Nanobody mutations against an AlpA family phage regulatory protein

The nanobody covered a surface of its target, a bacterial AlpA family phage regulatory protein, made of two helical stretches and the loops that follow them. All structures and binding outcomes here are computational predictions, not experimental measurements.

Target sequence: MIQLLRTKHVTNKLSRSKTSLYRQIQDGLIPPPVKVNGCSYWLDSEIQEIIQTEISGASIEARQKMTTRIIKNRQPSLTQAHNPKN

Starting nanobody: EVQLVESGGGLVQPGGSLRLSCAASGFTISTGVMAWFRQAPGKEREGVSGIRSSDGKTYYADSVKGRFTISSDNAKNTVYLQMNSLRPEDTAVYYCARATVNTDEVLAEYWYYYWGKGTLVTVSS

Backbone model:
Amino acid sequence: MIQLLRTKHVTNKLSRSKTSLYRQIQDGLIPPPVKVNGCSYWLDSEIQEIIQTEISGASIEARQKMTTRIIKNRQPSLTQAHNPKN
Amino acid sequence: EVQLVESGGGLVQPGGSLRLSCAASGFTISTGVMAWFRQAPGKEREGVSGIRSSDGKTYYADSVKGRFTISSDNAKNTVYLQMNSLRPEDTAVYYCARATVNTDEVLAEYWYYYWGKGTLVTVSS
């Protein structure tokens, strides 16, 4: 089941302040939210991947690579259908 | 708070030059990817140029190669787009954008979460 999480839910699951969450987004360690009707959301599955990677002791580089894959995976239909402009 | 503020837009004759600036705050431009996108009236927004911080590699849309040059000044936390040999088809609102991860698809819009408000460039005789 796909579940959307709002900022409060994410900060609680990650045990991080909102300030820390957005700092880690800037550092490429956590993917930015998806905007839906002006509200910020994450997928629960994405947050679970972040948790697992962190408790495994992953390096900064490994966390950044995971975040890159997560962002890319958010557009699988566009990527698979390939639009030269986007 | 992350902010991107573009400046340097204006009216210029064909064949002319402009330099756009994007002053960044709330992060350092030495990480991730910085890019310029543009949107002409009635058209989709398209990638113009980008610079990837991890290796300093620059990227250009085919329509601007040889005419536009992207550069950065990390001390000023600012990215520039030097636009030479301007044509009427370069008329657009130019946006500065930031992606927080390094990507090979620098001109693909979906990597970019943070955007400036844009600066208008008009190329007209």

One helix of the target presented Ile25 and Gln26, with Pro32, Pro33 and Lys35 beyond it. The other presented Thr67, Thr68, Ile71 and Lys72, followed by Gln75 in a loop. The binder reached them mainly through its CDR3 loop. Numbering is sequential along each chain and follows no antibody scheme. Mutations were always in the binder, and each trial was built on and compared with the best design so far, called the template.

Trial 1. R98D and Y113M changed two CDR3 residues. Arg98 had hydrogen-bonded to target Gln26, including its backbone, and Tyr113 had rested on target Pro32, Pro33 and Lys35. Our calculations indicated that the pair strongly disfavored complex formation. The variant could not be placed reliably. A short, acidic aspartate cannot donate arginine's hydrogen bonds, and methionine has no ring to lay against proline, so either could have been responsible.

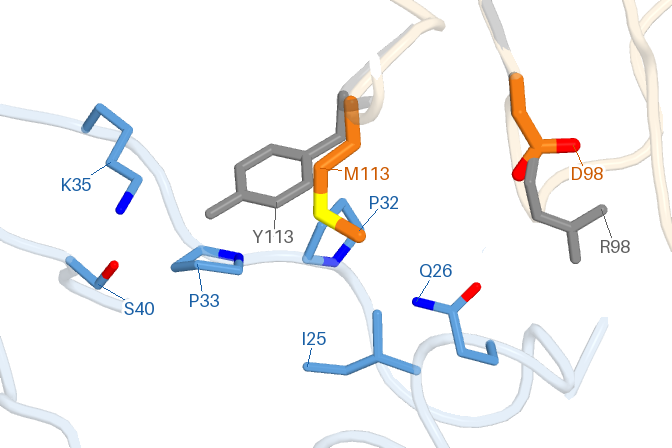
Y113M and R98D are overlaid on the template's pose near target Gln26, Pro32 and Pro33, with old side chains gray, new ones orange and target residues blue. The close-ups each come from a single predicted structure, whose polar contacts are dashed; the text counts only contacts that most of the models share.

Trial 2. R98Y alone put an aromatic ring in place of the arginine bonded to target Gln26. It was flagged for a large predicted loss of affinity. No dependable pose emerged. Tyrosine probably could not reproduce the reach and hydrogen-bond geometry of the guanidinium group.

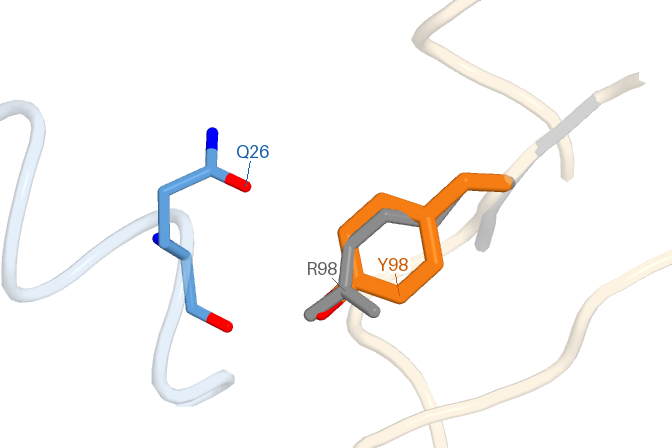
R98Y is overlaid on the template's pose beside target Gln26.

Trial 3. T100F enlarged a CDR3 threonine that had sat against target Ile25 and Gln26. This variant was predicted to bind far worse. Its position on the target was uncertain, and a likely explanation is that the ring was too bulky for a spot so close to the helix.

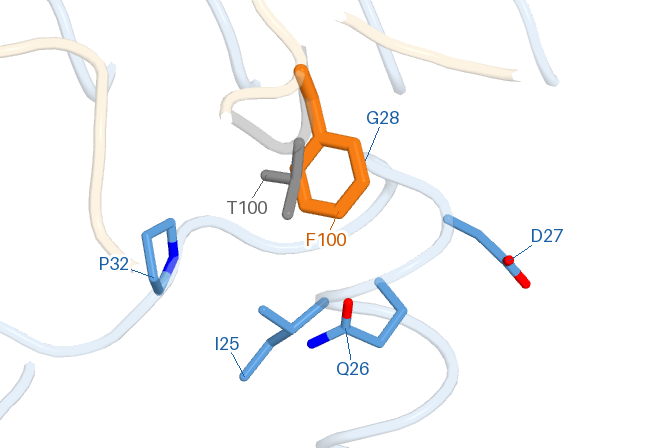
T100F is overlaid on the template's pose near target Ile25, Gln26 and Gly28.

Trial 4. R98K, T100V and Y114F were conservative changes around target Gln26. Arg98 and Tyr114 of CDR3 had hydrogen-bonded to it, and Thr100 had touched it and Ile25. For this variant, predicted affinity declined steeply. The model settled on no convincing complex. Each mutation reduced hydrogen-bonding capacity, suggesting that similar shape was not enough here, although their effects could not be separated.

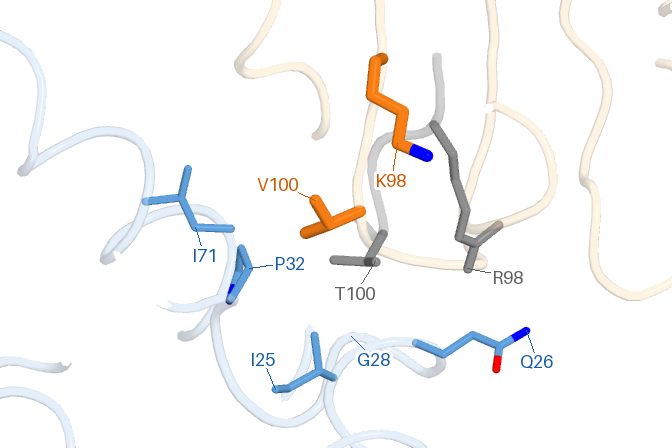
T100V and R98K are shown near target Ile25, Gln26 and Gly28.

Trial 5. R98L, W111Q and Y114N replaced the same arginine and tyrosine at target Gln26, along with the CDR3 tryptophan lying on target Thr68, Ile71 and Lys72. The model's reading was a probable large loss in affinity. It gave no trustworthy pose, perhaps because hydrogen bonding at one helix and hydrophobic packing at the other were weakened together.

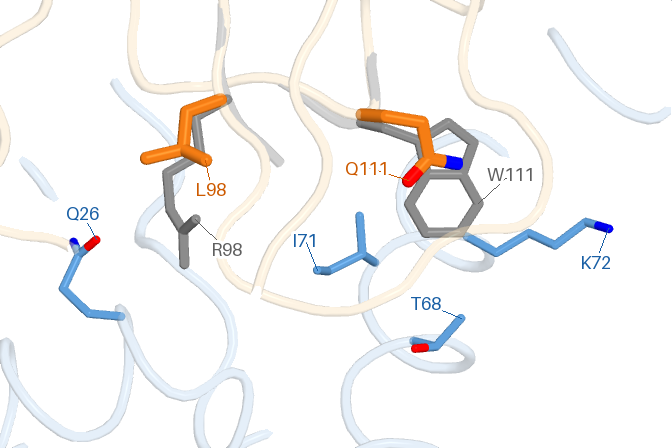
W111Q and R98L are overlaid on the template's pose near target Gln26, Thr68, Ile71 and Lys72.

Trial 6. E109D, Y110F and Y114K were all in CDR3. Glu109 had made no steady contact, Tyr110 had leaned on target Gln75, and Tyr114 had bonded to and packed against target Gln26. Calculations indicated that the set heavily disfavored binding. The binding mode was left unresolved. Exchanging the ring at 114 for a flexible, charged lysine was the most drastic change, but it was not tested alone.

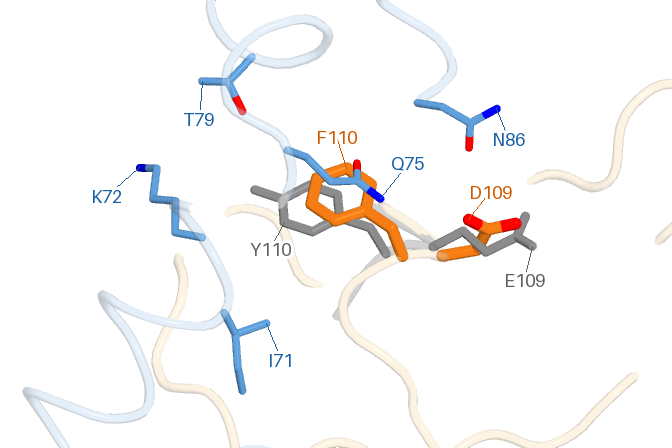
Y110F and E109D are overlaid on the template's pose near target Ile71, Lys72 and Gln75.

Trial 7. E105S, Y113D and Y114D altered a CDR3 glutamate that had grazed target Lys72 and the tyrosines on the target's prolines and Gln26. The flag here was for a major drop in predicted affinity. No reliable pose was found. Adjacent aspartates would offer little packing surface and be costly to bury, which may have contributed.

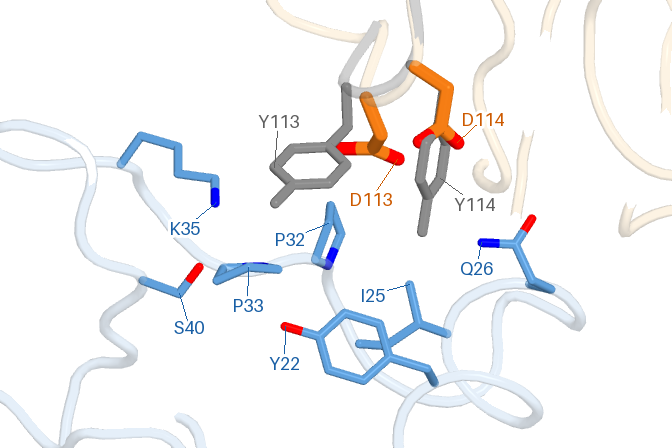
Y113D and Y114D are overlaid on the template's pose near target Gln26, Pro32, Pro33 and Lys35.

Trial 8. W111F reduced the size of the ring covering target Thr68, Ile71 and Lys72. The variant was predicted to bind better and became the template. Phe111 stayed on Thr68 and Ile71 while binder Tyr110 picked up Lys72, and framework Val2 lost touch with target Gln26. The smaller ring may have fitted the helix more comfortably while staying hydrophobic.

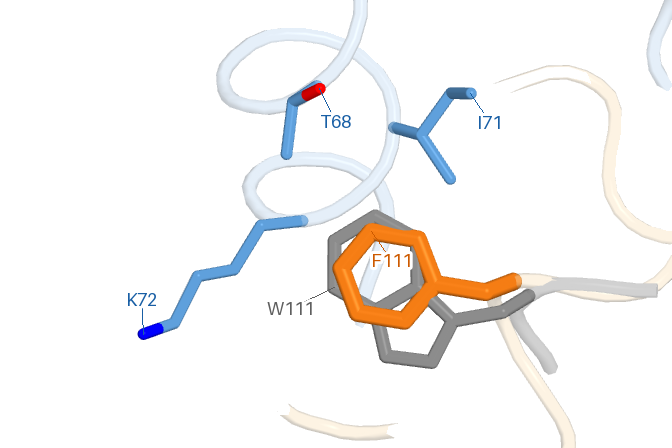
W111F is shown against target Thr68, Ile71 and Lys72.

Trial 9. V101T and Y113L changed the CDR3 valine on target Thr67, Thr68 and Ile71 and the tyrosine on target Pro32, Pro33 and Lys35. Computed affinity fell sharply. The variant had no well-defined pose. Threonine brought a hydroxyl into a largely nonpolar contact and leucine lacked a flat face for the prolines, and either might explain the result.

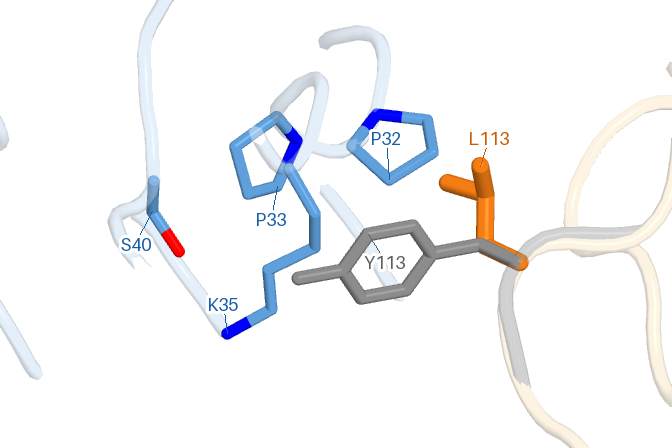
Y113L is overlaid on the template's pose near target Pro32, Pro33 and Lys35.

Trial 10. V101I, Y110D and Y114N came together. Val101 had packed on the target helix around Thr68, Tyr110 had touched target Lys72 and hydrogen-bonded to Gln75, and Tyr114 had bonded to target Gln26. The prediction read as a probable large loss in affinity. With no credible pose and two aromatic rings replaced, little could be learned about isoleucine itself.

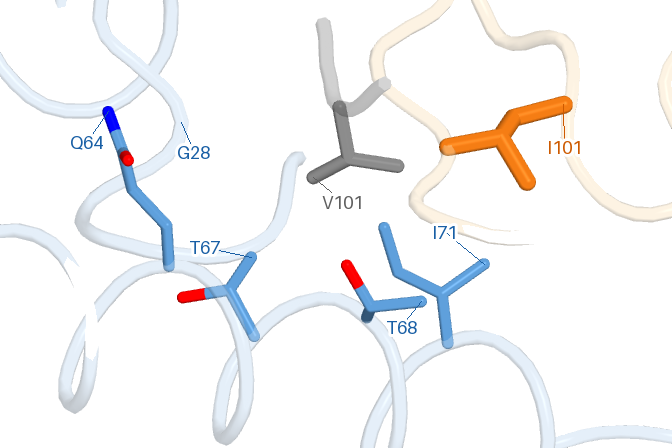
V101I is overlaid on the template's pose near target Thr67, Thr68 and Ile71.

Trial 11. T100S and N102Q were nearby changes in CDR3. In the template, Thr100 had packed on target Ile25 and Gln26 and hydrogen-bonded to the Ile25 backbone, while Asn102 had no steady partner. Our calculations indicated that the pair favored complex formation, and it became the template. Ser100 bonded to the backbones of Ile25 and Gln26, and the Gln102 backbone bonded to target Thr68. Binder Val2 and the backbone of binder Gly26 also engaged target Gln26. In exchange, Arg98 kept only its bond to that residue's backbone, Val101 left target Ile71, and Tyr110 left target Lys72. Dropping threonine's methyl may have let the hydroxyl approach the helix more closely, but neither mutation was isolated.

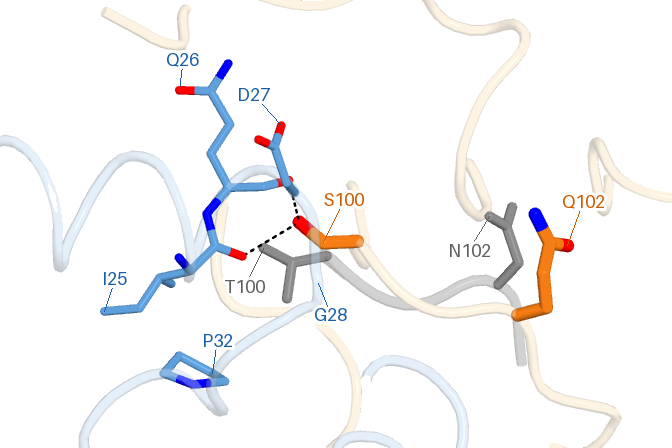
T100S and N102Q are shown near target Ile25, Gln26 and Gly28.

Trial 12. F27W enlarged a CDR1 ring that had only brushed target Gln26. It was flagged for a predicted loss of affinity. Trp27 made the same marginal contact, so the interface did not explain the decline.

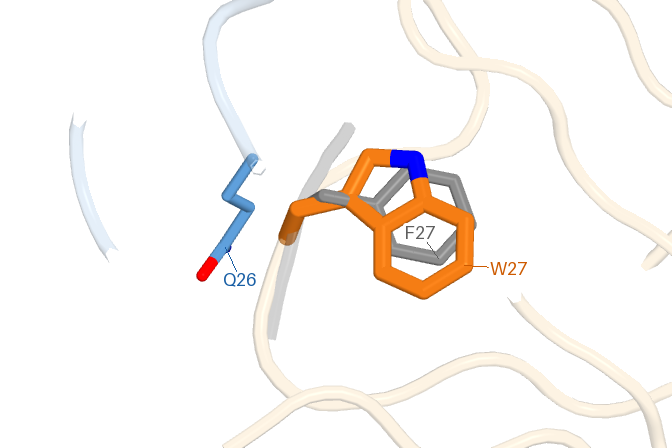
F27W is shown beside target Gln26.

Trial 13. Y110D, F111D and Y113E made three aromatic residues acidic. Tyr110 had lain on target Ile71 and Gln75, Phe111 on Thr68, Ile71 and Lys72, and Tyr113 on Pro32 and Pro33. The variant was predicted to bind much worse. It could not be positioned with confidence, probably because carboxylates were poor partners for these largely nonpolar surfaces, even with target Lys72 nearby.

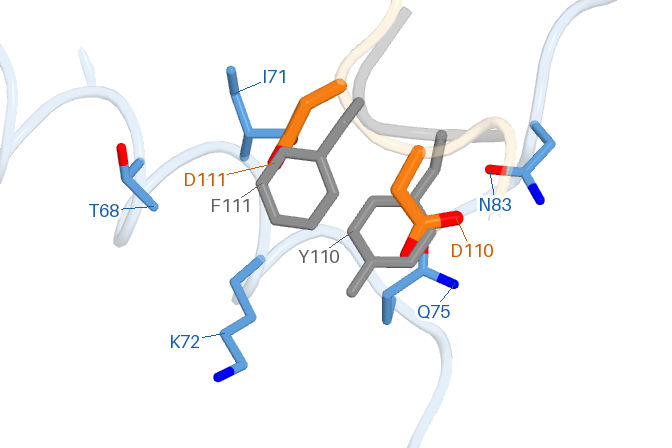
Y110D and F111D are overlaid on the template's pose near target Thr68, Ile71, Lys72 and Gln75.

Trial 14. Y110D alone replaced the tyrosine on target Ile71 and Gln75. Predicted affinity declined greatly. Again there was no dependable pose. A charge beside Ile71, in a loop that was already acidic, may have been unfavorable. This mutation could have been enough to account for trials 10 and 13.

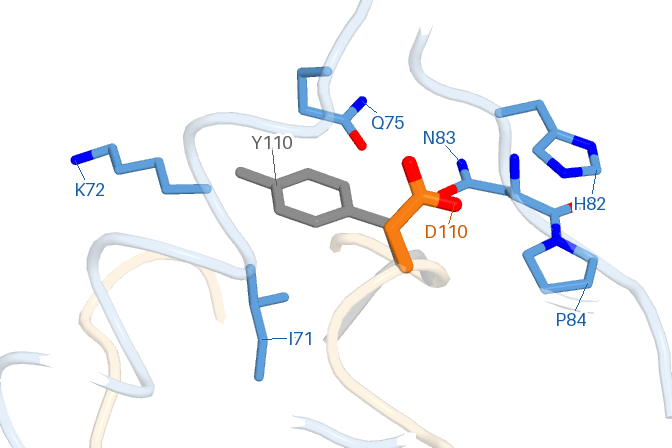
Y110D is overlaid on the template's pose near target Ile71, Lys72 and Gln75.

Trial 15. Y113F and Y114I changed the tyrosine on target Pro32 and Pro33 and its neighbor, which in this template only skimmed target Tyr22, Ile25 and Gln26. The model pointed to a probable large loss in affinity. The pose was uncertain. Both residues stayed hydrophobic, so a missing hydroxyl or the branched shape at 114 may have mattered.

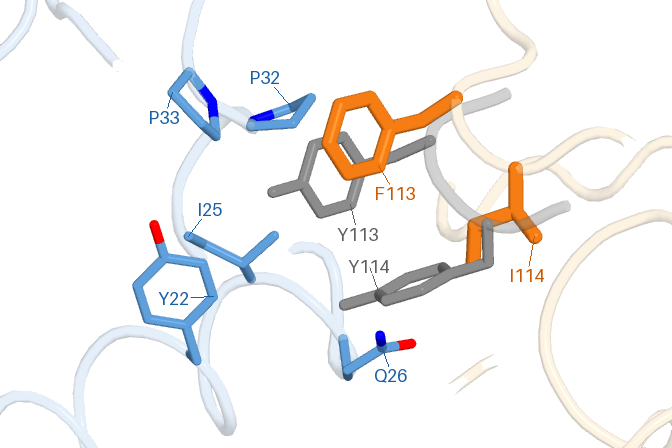
Y113F and Y114I are shown near target Tyr22, Gln26, Pro32 and Pro33.

Trial 16. Y113R alone replaced the ring on target Pro32 and Pro33. Calculations indicated that it strongly disfavored complex formation. No convincing arrangement was found. Prolines pack well against aromatic faces, and a flexible, charged side chain was probably a poor substitute.

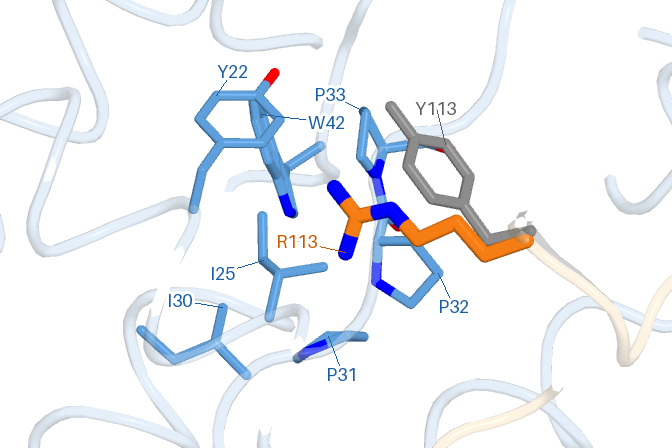
Y113R is overlaid on the template's pose near target Tyr22, Pro32 and Pro33.

Trial 17. R98L and E109N changed the arginine bonded to the backbone of target Gln26 and a glutamate with no steady contact. The pair was flagged for a large predicted affinity loss. Leu98 had no lasting contact, and Asn109 just reached target Asn83. Binder Phe27 and Ser100 gained packing on target Gln26, and Val101 regained target Ile71 as Tyr110 lost it. The added packing apparently could not replace arginine's hydrogen bond, though E109N may have contributed.

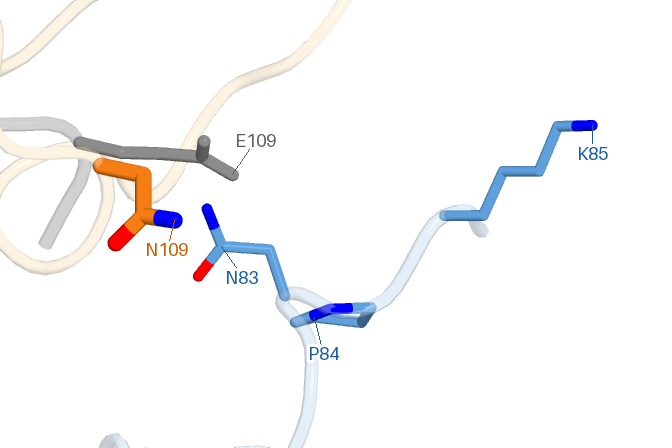
E109N is shown near target Asn83, Pro84 and Lys85.

Trial 18. G26H and S30T in CDR1 were combined with Y110A. The Gly26 backbone had bonded to target Gln26, Ser30 had no steady contact, and Tyr110 had rested on target Ile71 and Gln75. This variant was predicted to bind better and became the template. His26 kept the backbone bond, Thr30 stayed clear of the target, and Ala110 retained only Gln75. Binder Asp104 formed a salt bridge with target Lys72, Glu105 packed against that lysine, and Tyr113 reached target Tyr22. A small, neutral residue at 110 may have made room for the acidic residues, but no single mutation could be credited.

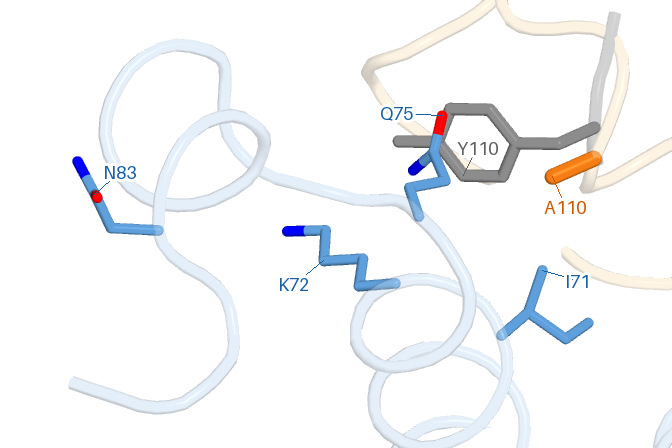
Y110A is shown near target Ile71, Lys72 and Gln75.

Trial 19. F111Y added a hydroxyl to the ring on target Thr68, Ile71 and Lys72. Predicted affinity held about steady, and the template was kept. Tyr111 touched Ile71 and Lys72 but not Thr68. Binder Asp104 and Glu105 lost their contacts with Lys72, and Val101 left target Gly28. The retained ring may have sufficed, although the contacts did not explain why these losses cost so little.

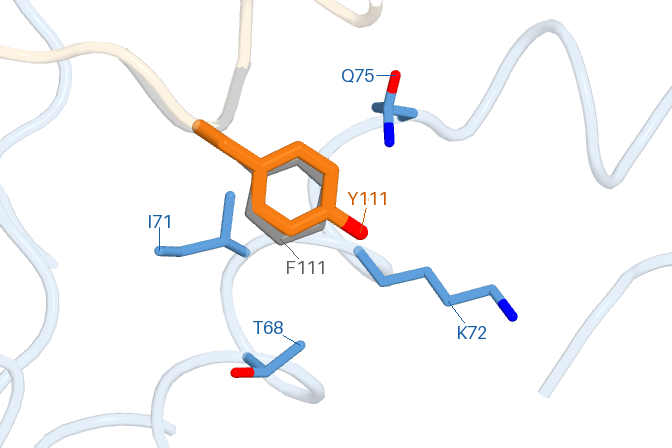
F111Y is shown near target Thr68, Ile71, Lys72 and Gln75.

The best design came from trial 18 and carried G26H, S30T, T100S, N102Q, Y110A and W111F. It was predicted to bind far better than the starting nanobody, with a confidently modelled interface.

Final nanobody: EVQLVESGGGLVQPGGSLRLSCAASHFTITTGVMAWFRQAPGKEREGVSGIRSSDGKTYYADSVKGRFTISSDNAKNTVYLQMNSLRPEDTAVYYCARASVQTDEVLAEAFYYYWGKGTLVTVSS

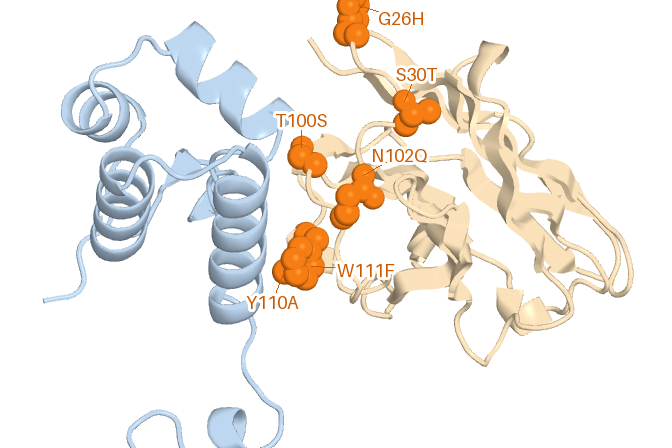
The final complex is shown with the target pale blue, the binder pale orange and the side chains that differ from the start as orange spheres.

The predictions favored a binder that surrounded target Gln26 with hydrogen bonds. In the final model, binder Arg98, Ser100 and Tyr114 bonded to its backbone, Ser100 also bonded to the Ile25 backbone, and the main chain of binder His26 joined in. This region appeared to suit arginine at 98, a small hydroxyl-bearing residue at 100 and tyrosine at 114, although 114 was never changed alone.

Nonpolar packing was favored at the other main contacts. Binder Tyr113 covered target Tyr22, Pro32 and Pro33, and Val101, also never changed alone, sat on target Gly28, Thr67 and Thr68. Against target Thr68, Ile71 and Lys72, phenylalanine at 111 was preferred to tryptophan, and tyrosine did about as well as phenylalanine. Alanine sufficed at 110. Binder Asp104 and Glu105 formed salt bridges with target Lys72, though trial 19 suggested that these were not essential.

The predictions argued against replacing Arg98 or Tyr113, against bulky rings at 100, against tryptophan at 27, and against charge on the packing positions, most clearly aspartate at 110 and arginine at 113.